The target was the NB-ARC domain of the probable disease resistance protein At5g66900 from Arabidopsis thaliana.

Target sequence: PVFRDLCSVPKLDKVIVGLDWPLGELKKRLLDDSVVTLVVSAPPGCGKTTLVSRLCDDPDIKGKFKHIFFNVVSNTPNFRVIVQNLLQHNGYNALTFENDSQAEVGLRKLLEELKENGPILLVLDDVW

Starting minibinder sequence: QRRAQLVTFGDPDEDAYEAADLFAVDEDDEDLLVRVLVLLSSSRRRSPAQRRRLRRLLRLVRRLIRIFIRTMRAARRRQ

In silico complex, binder last:
Amino acid sequence: PVFRDLCSVPKLDKVIVGLDWPLGELKKRLLDDSVVTLVVSAPPGCGKTTLVSRLCDDPDIKGKFKHIFFNVVSNTPNFRVIVQNLLQHNGYNALTFENDSQAEVGLRKLLEELKENGPILLVLDDVW
Amino acid sequence: QRRAQLVTFGDPDEDAYEAADLFAVDEDDEDLLVRVLVLLSSSRRRSPAQRRRLRRLLRLVRRLIRIFIRTMRAARRRQ
């Protein structure tokens, strides 16, 4: 028997077996310059966070995107917390924002300070 | 406006289709400096509370997308 079960087996034109097919499909779409936002809808606990981790470690993805921002969203989504986590993961001080506008300014400053103007990949993983 | 693409594993999730419309971004020059990957936990049927949480998340994501794109577009113009 083959252990290639991840979530479900969709229709033939979207056959997904284990992590290899979903990874290849997502990578193809992320490398396609006509796509700005890619939304993945998958059952909870099906391995989508692992899929994303492998995608972000992929040499072609890392070669294309000069900066990869990753955040796992909490069960109570909060703009300031998301921004705080993004800043911390990129080596900035842990900040406590007084309001959403202050957080937006902090995020803008991070983005303006990036050394490369190449493509950015922003990954938001909602496990809830 | 440029629409988000949706990839669904398993059963259809009607709320995920709404995400594609909400995440549309106005890209006059085909600015390709930012790509966004959003992973959502699918559900066939959400309670009203779950739906309210999802809508809050989608609006937060839309705000983030706009900040990233607008900021990077402005930074590119300075080169």

All structures and binding changes reported here were computational predictions, not experimental observations.

## Design 1

The mutations L6Q+T71W+A75L weakened predicted binding relative to the starting sequence. In the binder's first strand, Leu6 had rested against target Val39, which the polar Gln6 only grazed. In the second helix, Trp71 kept the threonine's contact with target Arg108 but lost Leu111. Leu75 newly reached target Leu111, Glu112 and Glu116, apparently without making up the difference.

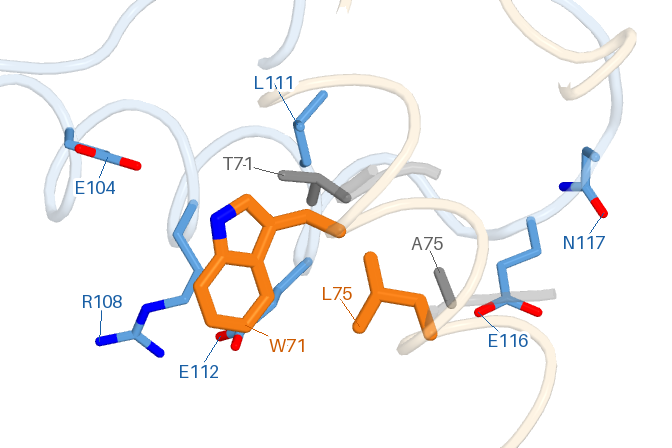
T71W and A75L near target Arg108, Leu111 and Glu112, with old side chains in gray, new ones in orange and target residues in blue. Here and below, any dashes link polar atoms that lie close in one sampled model; the text counts only contacts that most of the models share.

## Design 2

Bearing A4N+D21E+I67V, the binder was predicted to bind more strongly, and it became the parent sequence. In the first strand, Asn4 replaced a simple contact with target Thr37 by a hydrogen bond, a plausible advantage beside a polar residue. Val67, in the second helix, retained target Glu104 and Leu107 but no longer reached Phe79. First-helix position 21 had no stable contact before or after. No single mutation could be credited.

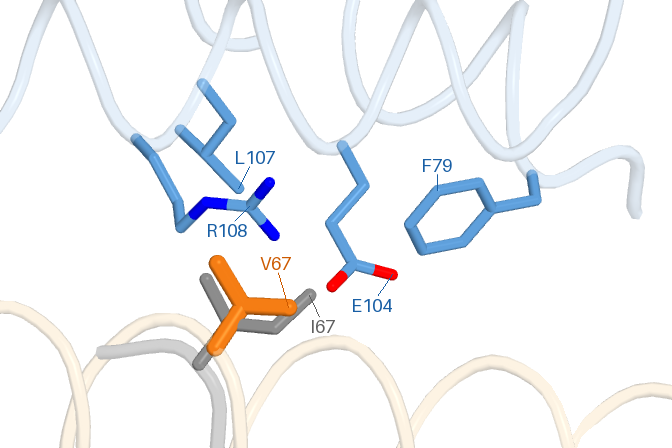
I67V beside target Phe79, Glu104 and Leu107.

## Design 3

After N4F+L37M+L39R, the modelled affinity was lower than that of the parent sequence. Phe4 gave up the hydrogen bond to target Thr37. In the second strand, Met37 touched more hydrophobic residues than leucine had, and Arg39 formed a salt bridge with target Asp125. That arginine also lay against target Val52 and Lys48, where partial burial near a like charge may have been costly.

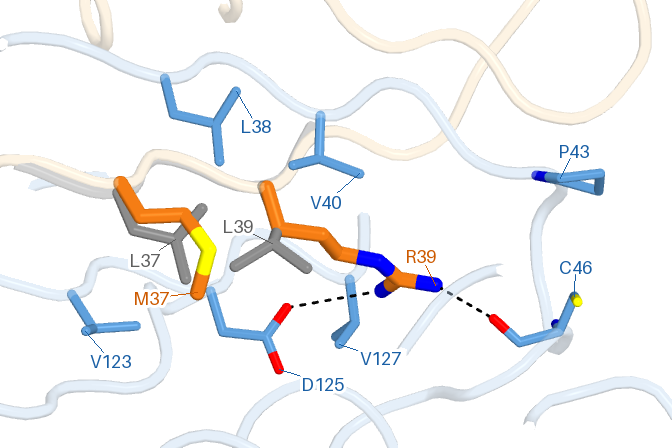
L39R and L37M among target Leu38, Val40, Val123 and Asp125.

## Design 4

When R3H+N4L+E21L was introduced, predicted binding went down. His3, in the N-terminal loop, preserved the arginine's backbone hydrogen bonds to target Val36 and Thr37, and position 21 still had no lasting partner. The clearest local change was that Leu4 touched target Thr37 without hydrogen bonding to it, which may have contributed to the decline.

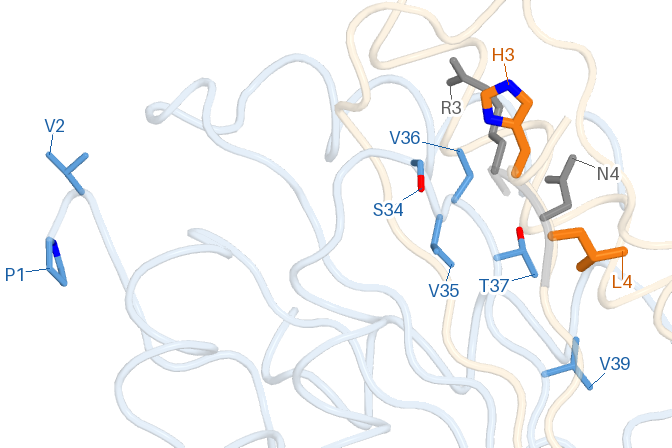
R3H and N4L alongside target Val36 and Thr37.

## Design 5

According to the model, G10I+R35H+L40H probably lowered affinity by a large margin. In the second strand, Arg35 had hydrogen bonded to the backbone of target Asp33 and Val35, whereas the shorter His35 reached only the latter. His40 exchanged contact with target Val39 for Ser41 and Val127, and Ile10 brought bulk against target Val40 where a loop glycine had been. The binder also shifted, suggesting that the combination fitted the original arrangement poorly.

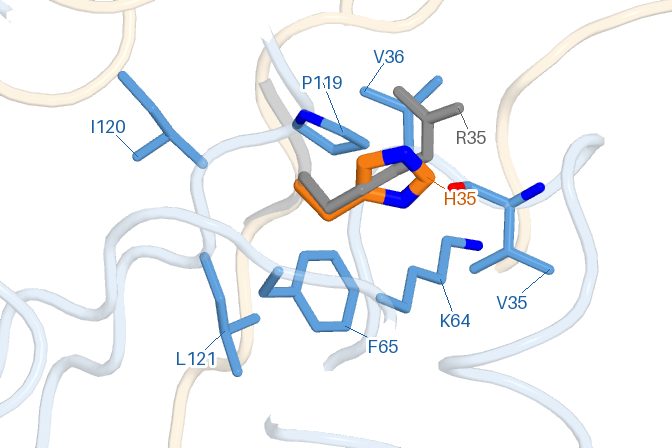
R35H near target Val35, Lys64 and Phe65.

## Design 6

The binder with N4T+Y17R+L60I was comparable in predicted affinity to the parent sequence, which was retained. In the second helix, Ile60 met target Pro77, Asn78 and Phe79 just as leucine had, while first-helix position 17 remained unengaged. Thr4 lost the hydrogen bond to target Thr37, so that bond seemed dispensable here, perhaps offset by a new one between binder Asp13 and target Ser41.

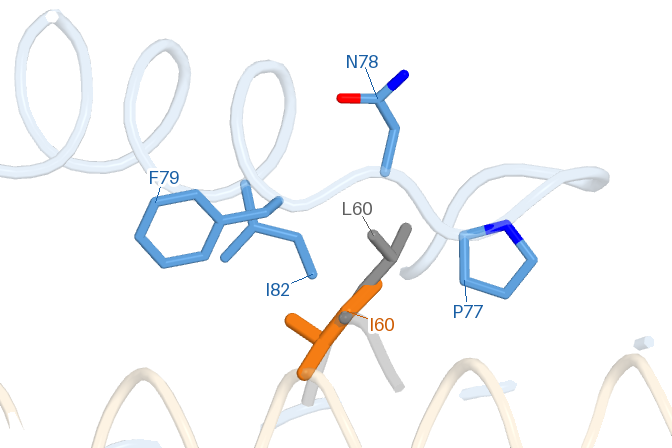
L60I against target Pro77, Asn78 and Phe79.

## Design 7

For T8S+L37I+S41P, the prediction was weakened binding. At the end of the second strand, Pro41 lost the serine's hydrogen bonds to target Lys48, Asp126 and Val127, consistent with proline lacking both a hydroxyl and a backbone NH. The β-branched Ile37 traded target Val123 for Leu121. Either change could have outweighed the new backbone bond between first-strand Ser8 and target Asp5.

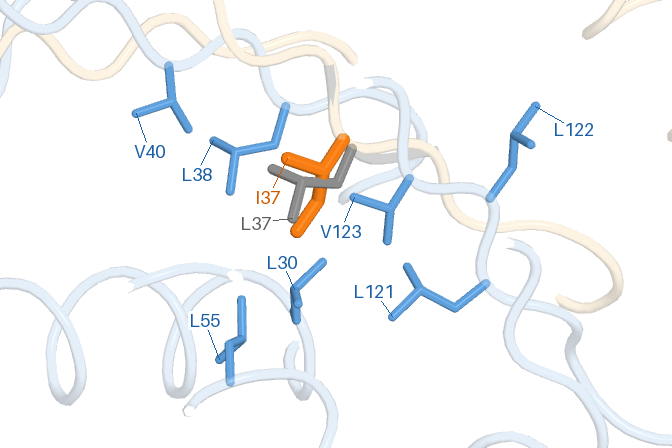
L37I among target Leu30, Leu38, Leu121 and Val123.

## Design 8

Carrying L6F+Y17W+L33N, the binder was expected to bind with about the same strength, and the parent sequence was kept. Phe6 maintained contact with target Val39 and added Ser41, while Trp17 found no stable partner. In the loop before the second strand, Asn33 added hydrogen bonds to the backbone of target Asn117 and Gly118. Such bonds compete with water, which might explain the lack of net benefit.

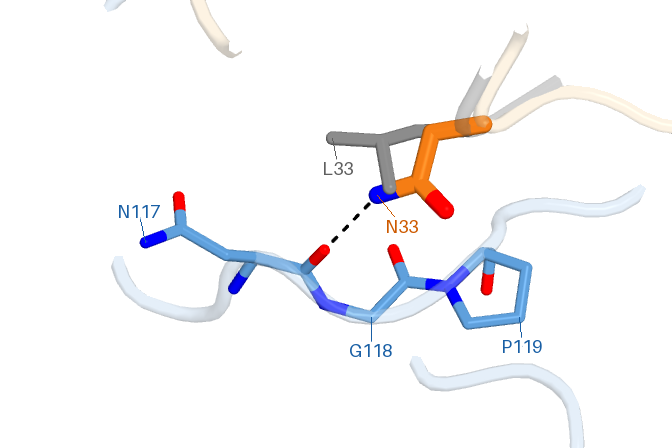
L33N beside target Asn117, Gly118 and Pro119.

## Design 9

After R2P+N4V+T8S, the computed affinity was essentially unchanged, and the mutations were not carried forward. Loop position 2 and strand position 8 only brushed the target in either form. Val4 touched target Thr37 without the asparagine's hydrogen bond, again implying that this bond was not essential.

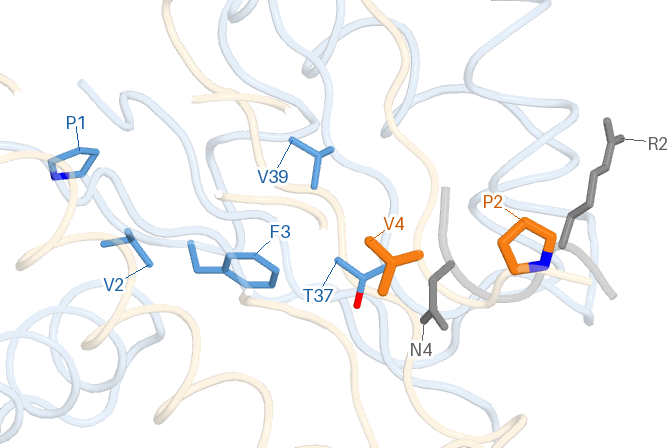
N4V and R2P near target Val2, Phe3 and Thr37.

## Design 10

Making T8K+R35F+R63H sent predicted binding sharply down. Phe35 touched more target residues than arginine had, but could not donate hydrogen bonds to the backbone of Asp33 and Val35. In the second helix, His63 replaced salt bridges to target Asp100 and Glu104 with a hydrogen bond to Glu104. These polar losses seemed likelier causes than Lys8, which settled against target Ser41.

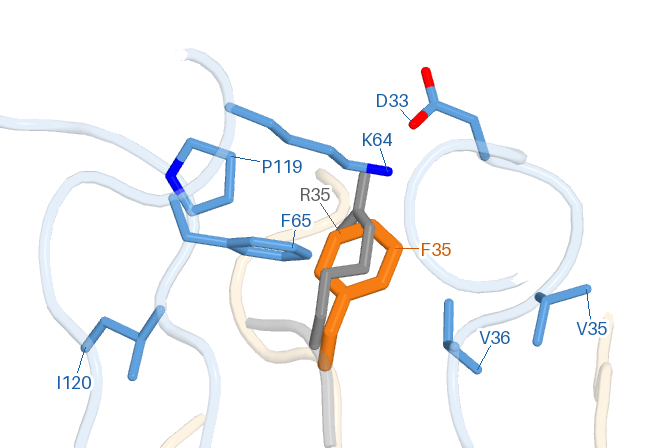
R35F among target Asp33, Val35, Lys64 and Phe65.

## Design 11

The model indicated that N4A+L40R+M72F probably reduced affinity. Arg40 extended from target Val39 to Ser41, Val127 and Trp128, and second-helix Phe72 added target Leu114 and Lys115 to the methionine's contacts. However, Ala4 lost the hydrogen bond to target Thr37, and binder Arg3 lost its backbone pairing. A loosened N-terminus or a charge among hydrophobic residues could each have been responsible.

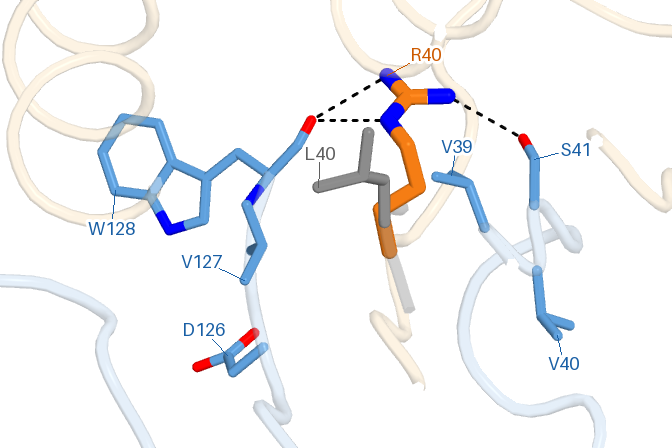
L40R near target Val39, Ser41, Val127 and Trp128.

## Design 12

The design with L37I+L60I+V67I was a weaker predicted binder than the parent sequence. Ile60 preserved the leucine's contacts, and restoring Ile67 regained target Phe79. Ile37 gained target Leu121 but lost Leu38. Since both designs containing L37I fared worse, branching near the backbone may have suited this hydrophobic site poorly, although the mutation was never tested alone.

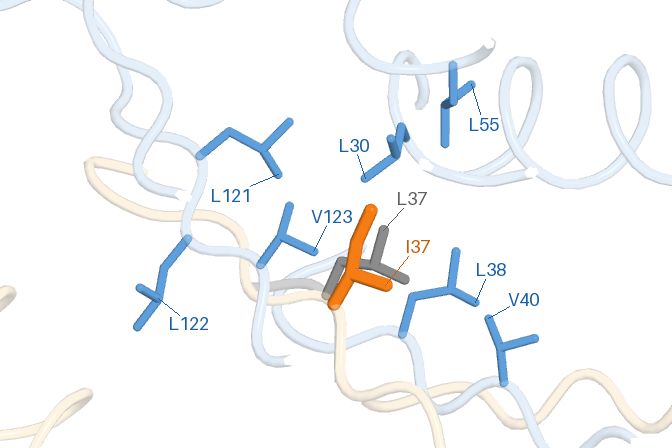
L37I beside target Leu30, Leu38 and Leu121.

## Design 13

The mutations Q5Y+R35F+T71H greatly weakened predicted binding. Tyr5 kept the first strand's backbone pairing but lost the glutamine's hydrogen bond to target Arg29. His71 held target Leu111 while releasing Arg108 and Glu112. Phe35 again forfeited the bonds to target Asp33 and Val35, strengthening the inference that a long hydrogen-bond donor mattered there.

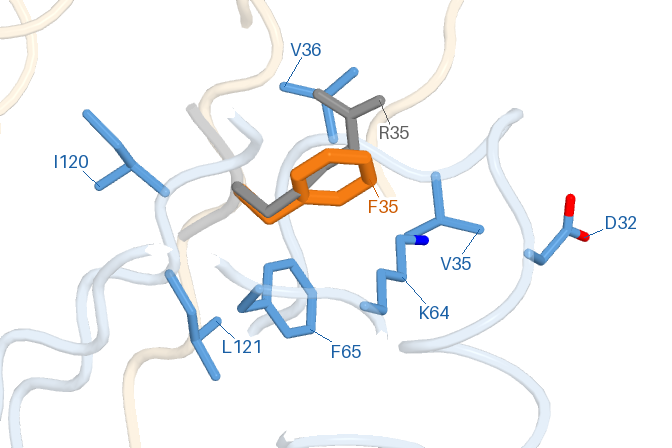
R35F next to target Val35, Lys64 and Phe65.

## Design 14

Bearing R2T+T8V+Y17A, the binder was modelled as binding less strongly. Val8 leaned on target Ser41, which threonine had only grazed, and neither Thr2 nor Ala17 engaged the target consistently. The binder moved, and its Arg3 and Asn4 lost hydrogen bonds to target Thr37, but the contacts at the mutated positions did not explain why.

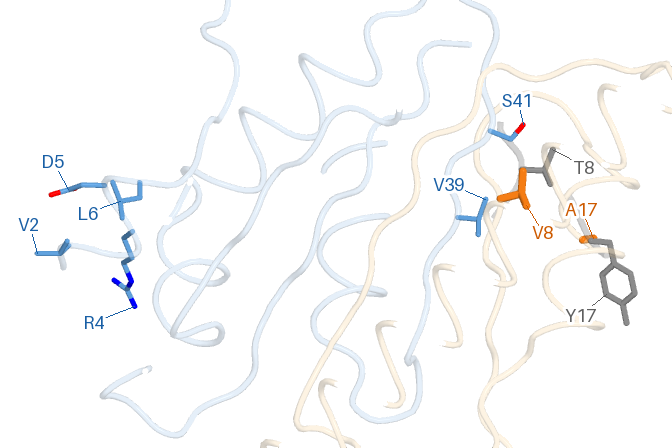
T8V and Y17A near target Arg4, Leu6 and Ser41.

## Design 15

After T8W+R53N+R63L, the predicted affinity was far lower. Both second-helix mutations removed salt bridges, from Arg53 to target Asp126 and from Arg63 to target Asp100 and Glu104. The shorter Asn53 also fell short of target Pro77 and Trp128. Trp8 spread over target Leu6, Val39 and Ser41, and the binder changed position. Lost charge pairing and added bulk were both plausible causes.

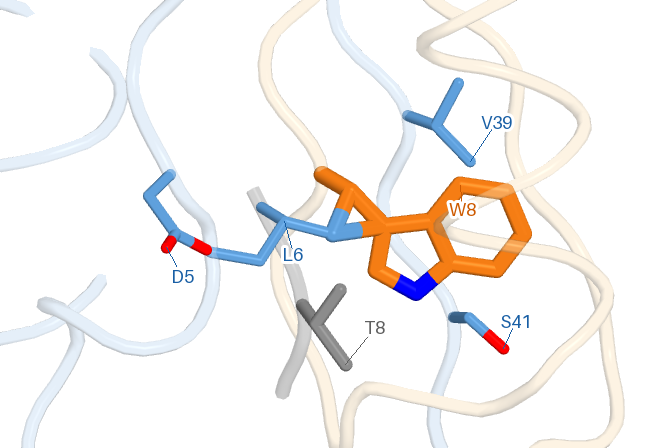
T8W against target Leu6, Val39 and Ser41.

## Design 16

When F23L+L32I+L57Q was introduced, predicted binding rose slightly, and this design became the parent sequence. In the second helix, Leu57 had lain against target Val73, Pro77 and Asp126. Gln57 kept Val73 and hydrogen bonded to the backbone of target Ser74 and Trp128, suggesting that an amide suited this partly polar site. Loop residue Ile32 preserved contact with target Val36, whereas first-helix Leu23 largely withdrew from target Val39.

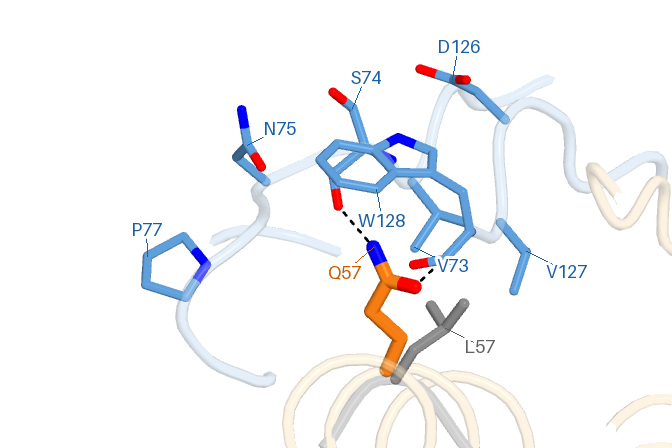
L57Q among target Val73, Ser74 and Trp128.

## Design 17

According to the model, R2P+V36I+S41V probably raised affinity slightly, and all three mutations entered the parent sequence. In the second strand, the longer Ile36 kept its backbone pairing and reached target Leu122. Val41 exchanged the hydrogen bond to target Lys48 for contacts with Pro44 and Trp128 but, unlike proline, retained a backbone bond, to Val127. Pro2 now met target Phe3. The added nonpolar contact may have accounted for the gain.

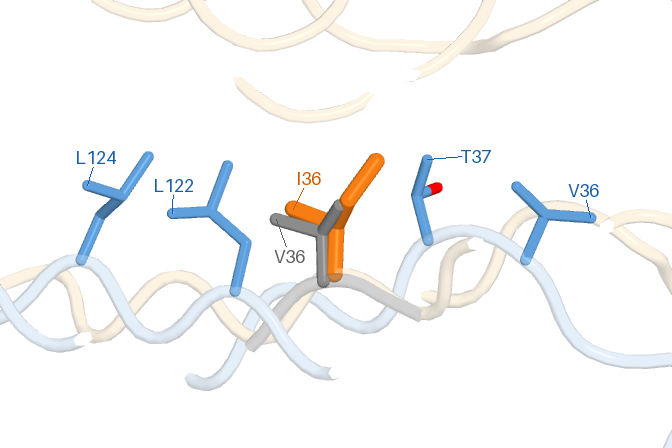
V36I beside target Thr37 and Leu122.

## Design 18

The binder with A20L+V25T+R63N was predicted to be slightly weaker than the parent sequence. First-helix Leu20 lost target Val2, and loop residue Thr25 surrendered most of the valine's contact with target Val36 and Thr37. Asn63 stayed against target Phe79 but lost the salt bridges to Asp100 and Glu104. The mild decline suggested that removing Arg63 did not by itself explain the large drops in designs 10 and 15.

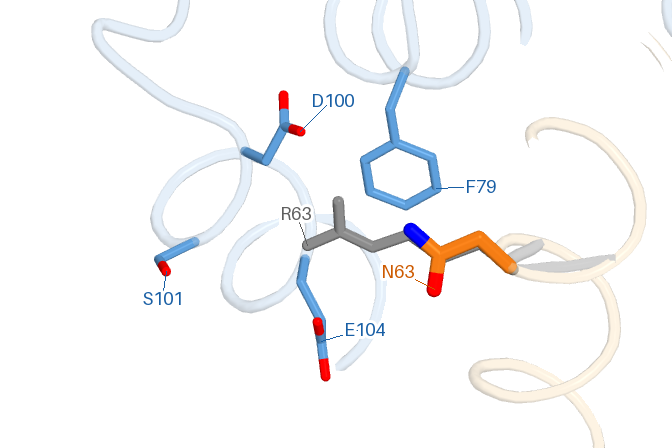
R63N near target Phe79, Asp100 and Glu104.

## The resulting binder

Design 17 was the best overall and was predicted to bind far better than the starting sequence. It accumulated A4N+D21E+I67V, F23L+L32I+L57Q and R2P+V36I+S41V.

Final sequence: QPRNQLVTFGDPDEDAYEAAELLAVDEDDEDILVRILVLLVSSRRRSPAQRRRLRRQLRLVRRLIRVFIRTMRAARRRQ

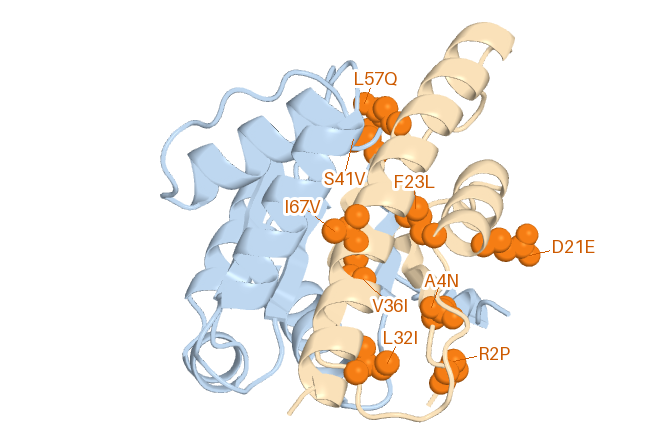
The final complex, with the target in pale blue, the binder in pale orange and side chains differing from the start as orange spheres.

The predictions favored a binder that paired its strands with the target's and laid a helix alongside. In the first strand, Gln5 hydrogen bonded to target Arg29, and the aromatic Phe9 occupied a hydrophobic patch around target Trp21 and Leu26. The second strand ran between target segments Val36–Ala42 and Ile120–Val127, and did best with arginine at 35, leucine at 37, 39 and 40, isoleucine at 36 and valine at 41. On the helix, the nonpolar Leu60, Leu64, Val67, Phe68 and Met72 covered a surface including target Phe79, Leu107 and Leu111. Arg53 and Gln57 supplied hydrogen bonds to the target backbone, and Arg63 complemented target Asp100 and Glu104.

Because mutations always came in groups, preferences at single positions remained inferences. The predictions most strongly disfavored replacing binder Arg35, which accompanied a large loss every time. They also argued against isoleucine at 37, arginine at 39 or 40, proline at 41, and removal of the helix arginines at 53 and 63. They favored modest substitutions that preserved strand pairing over bulky side chains that merely touched more of the target.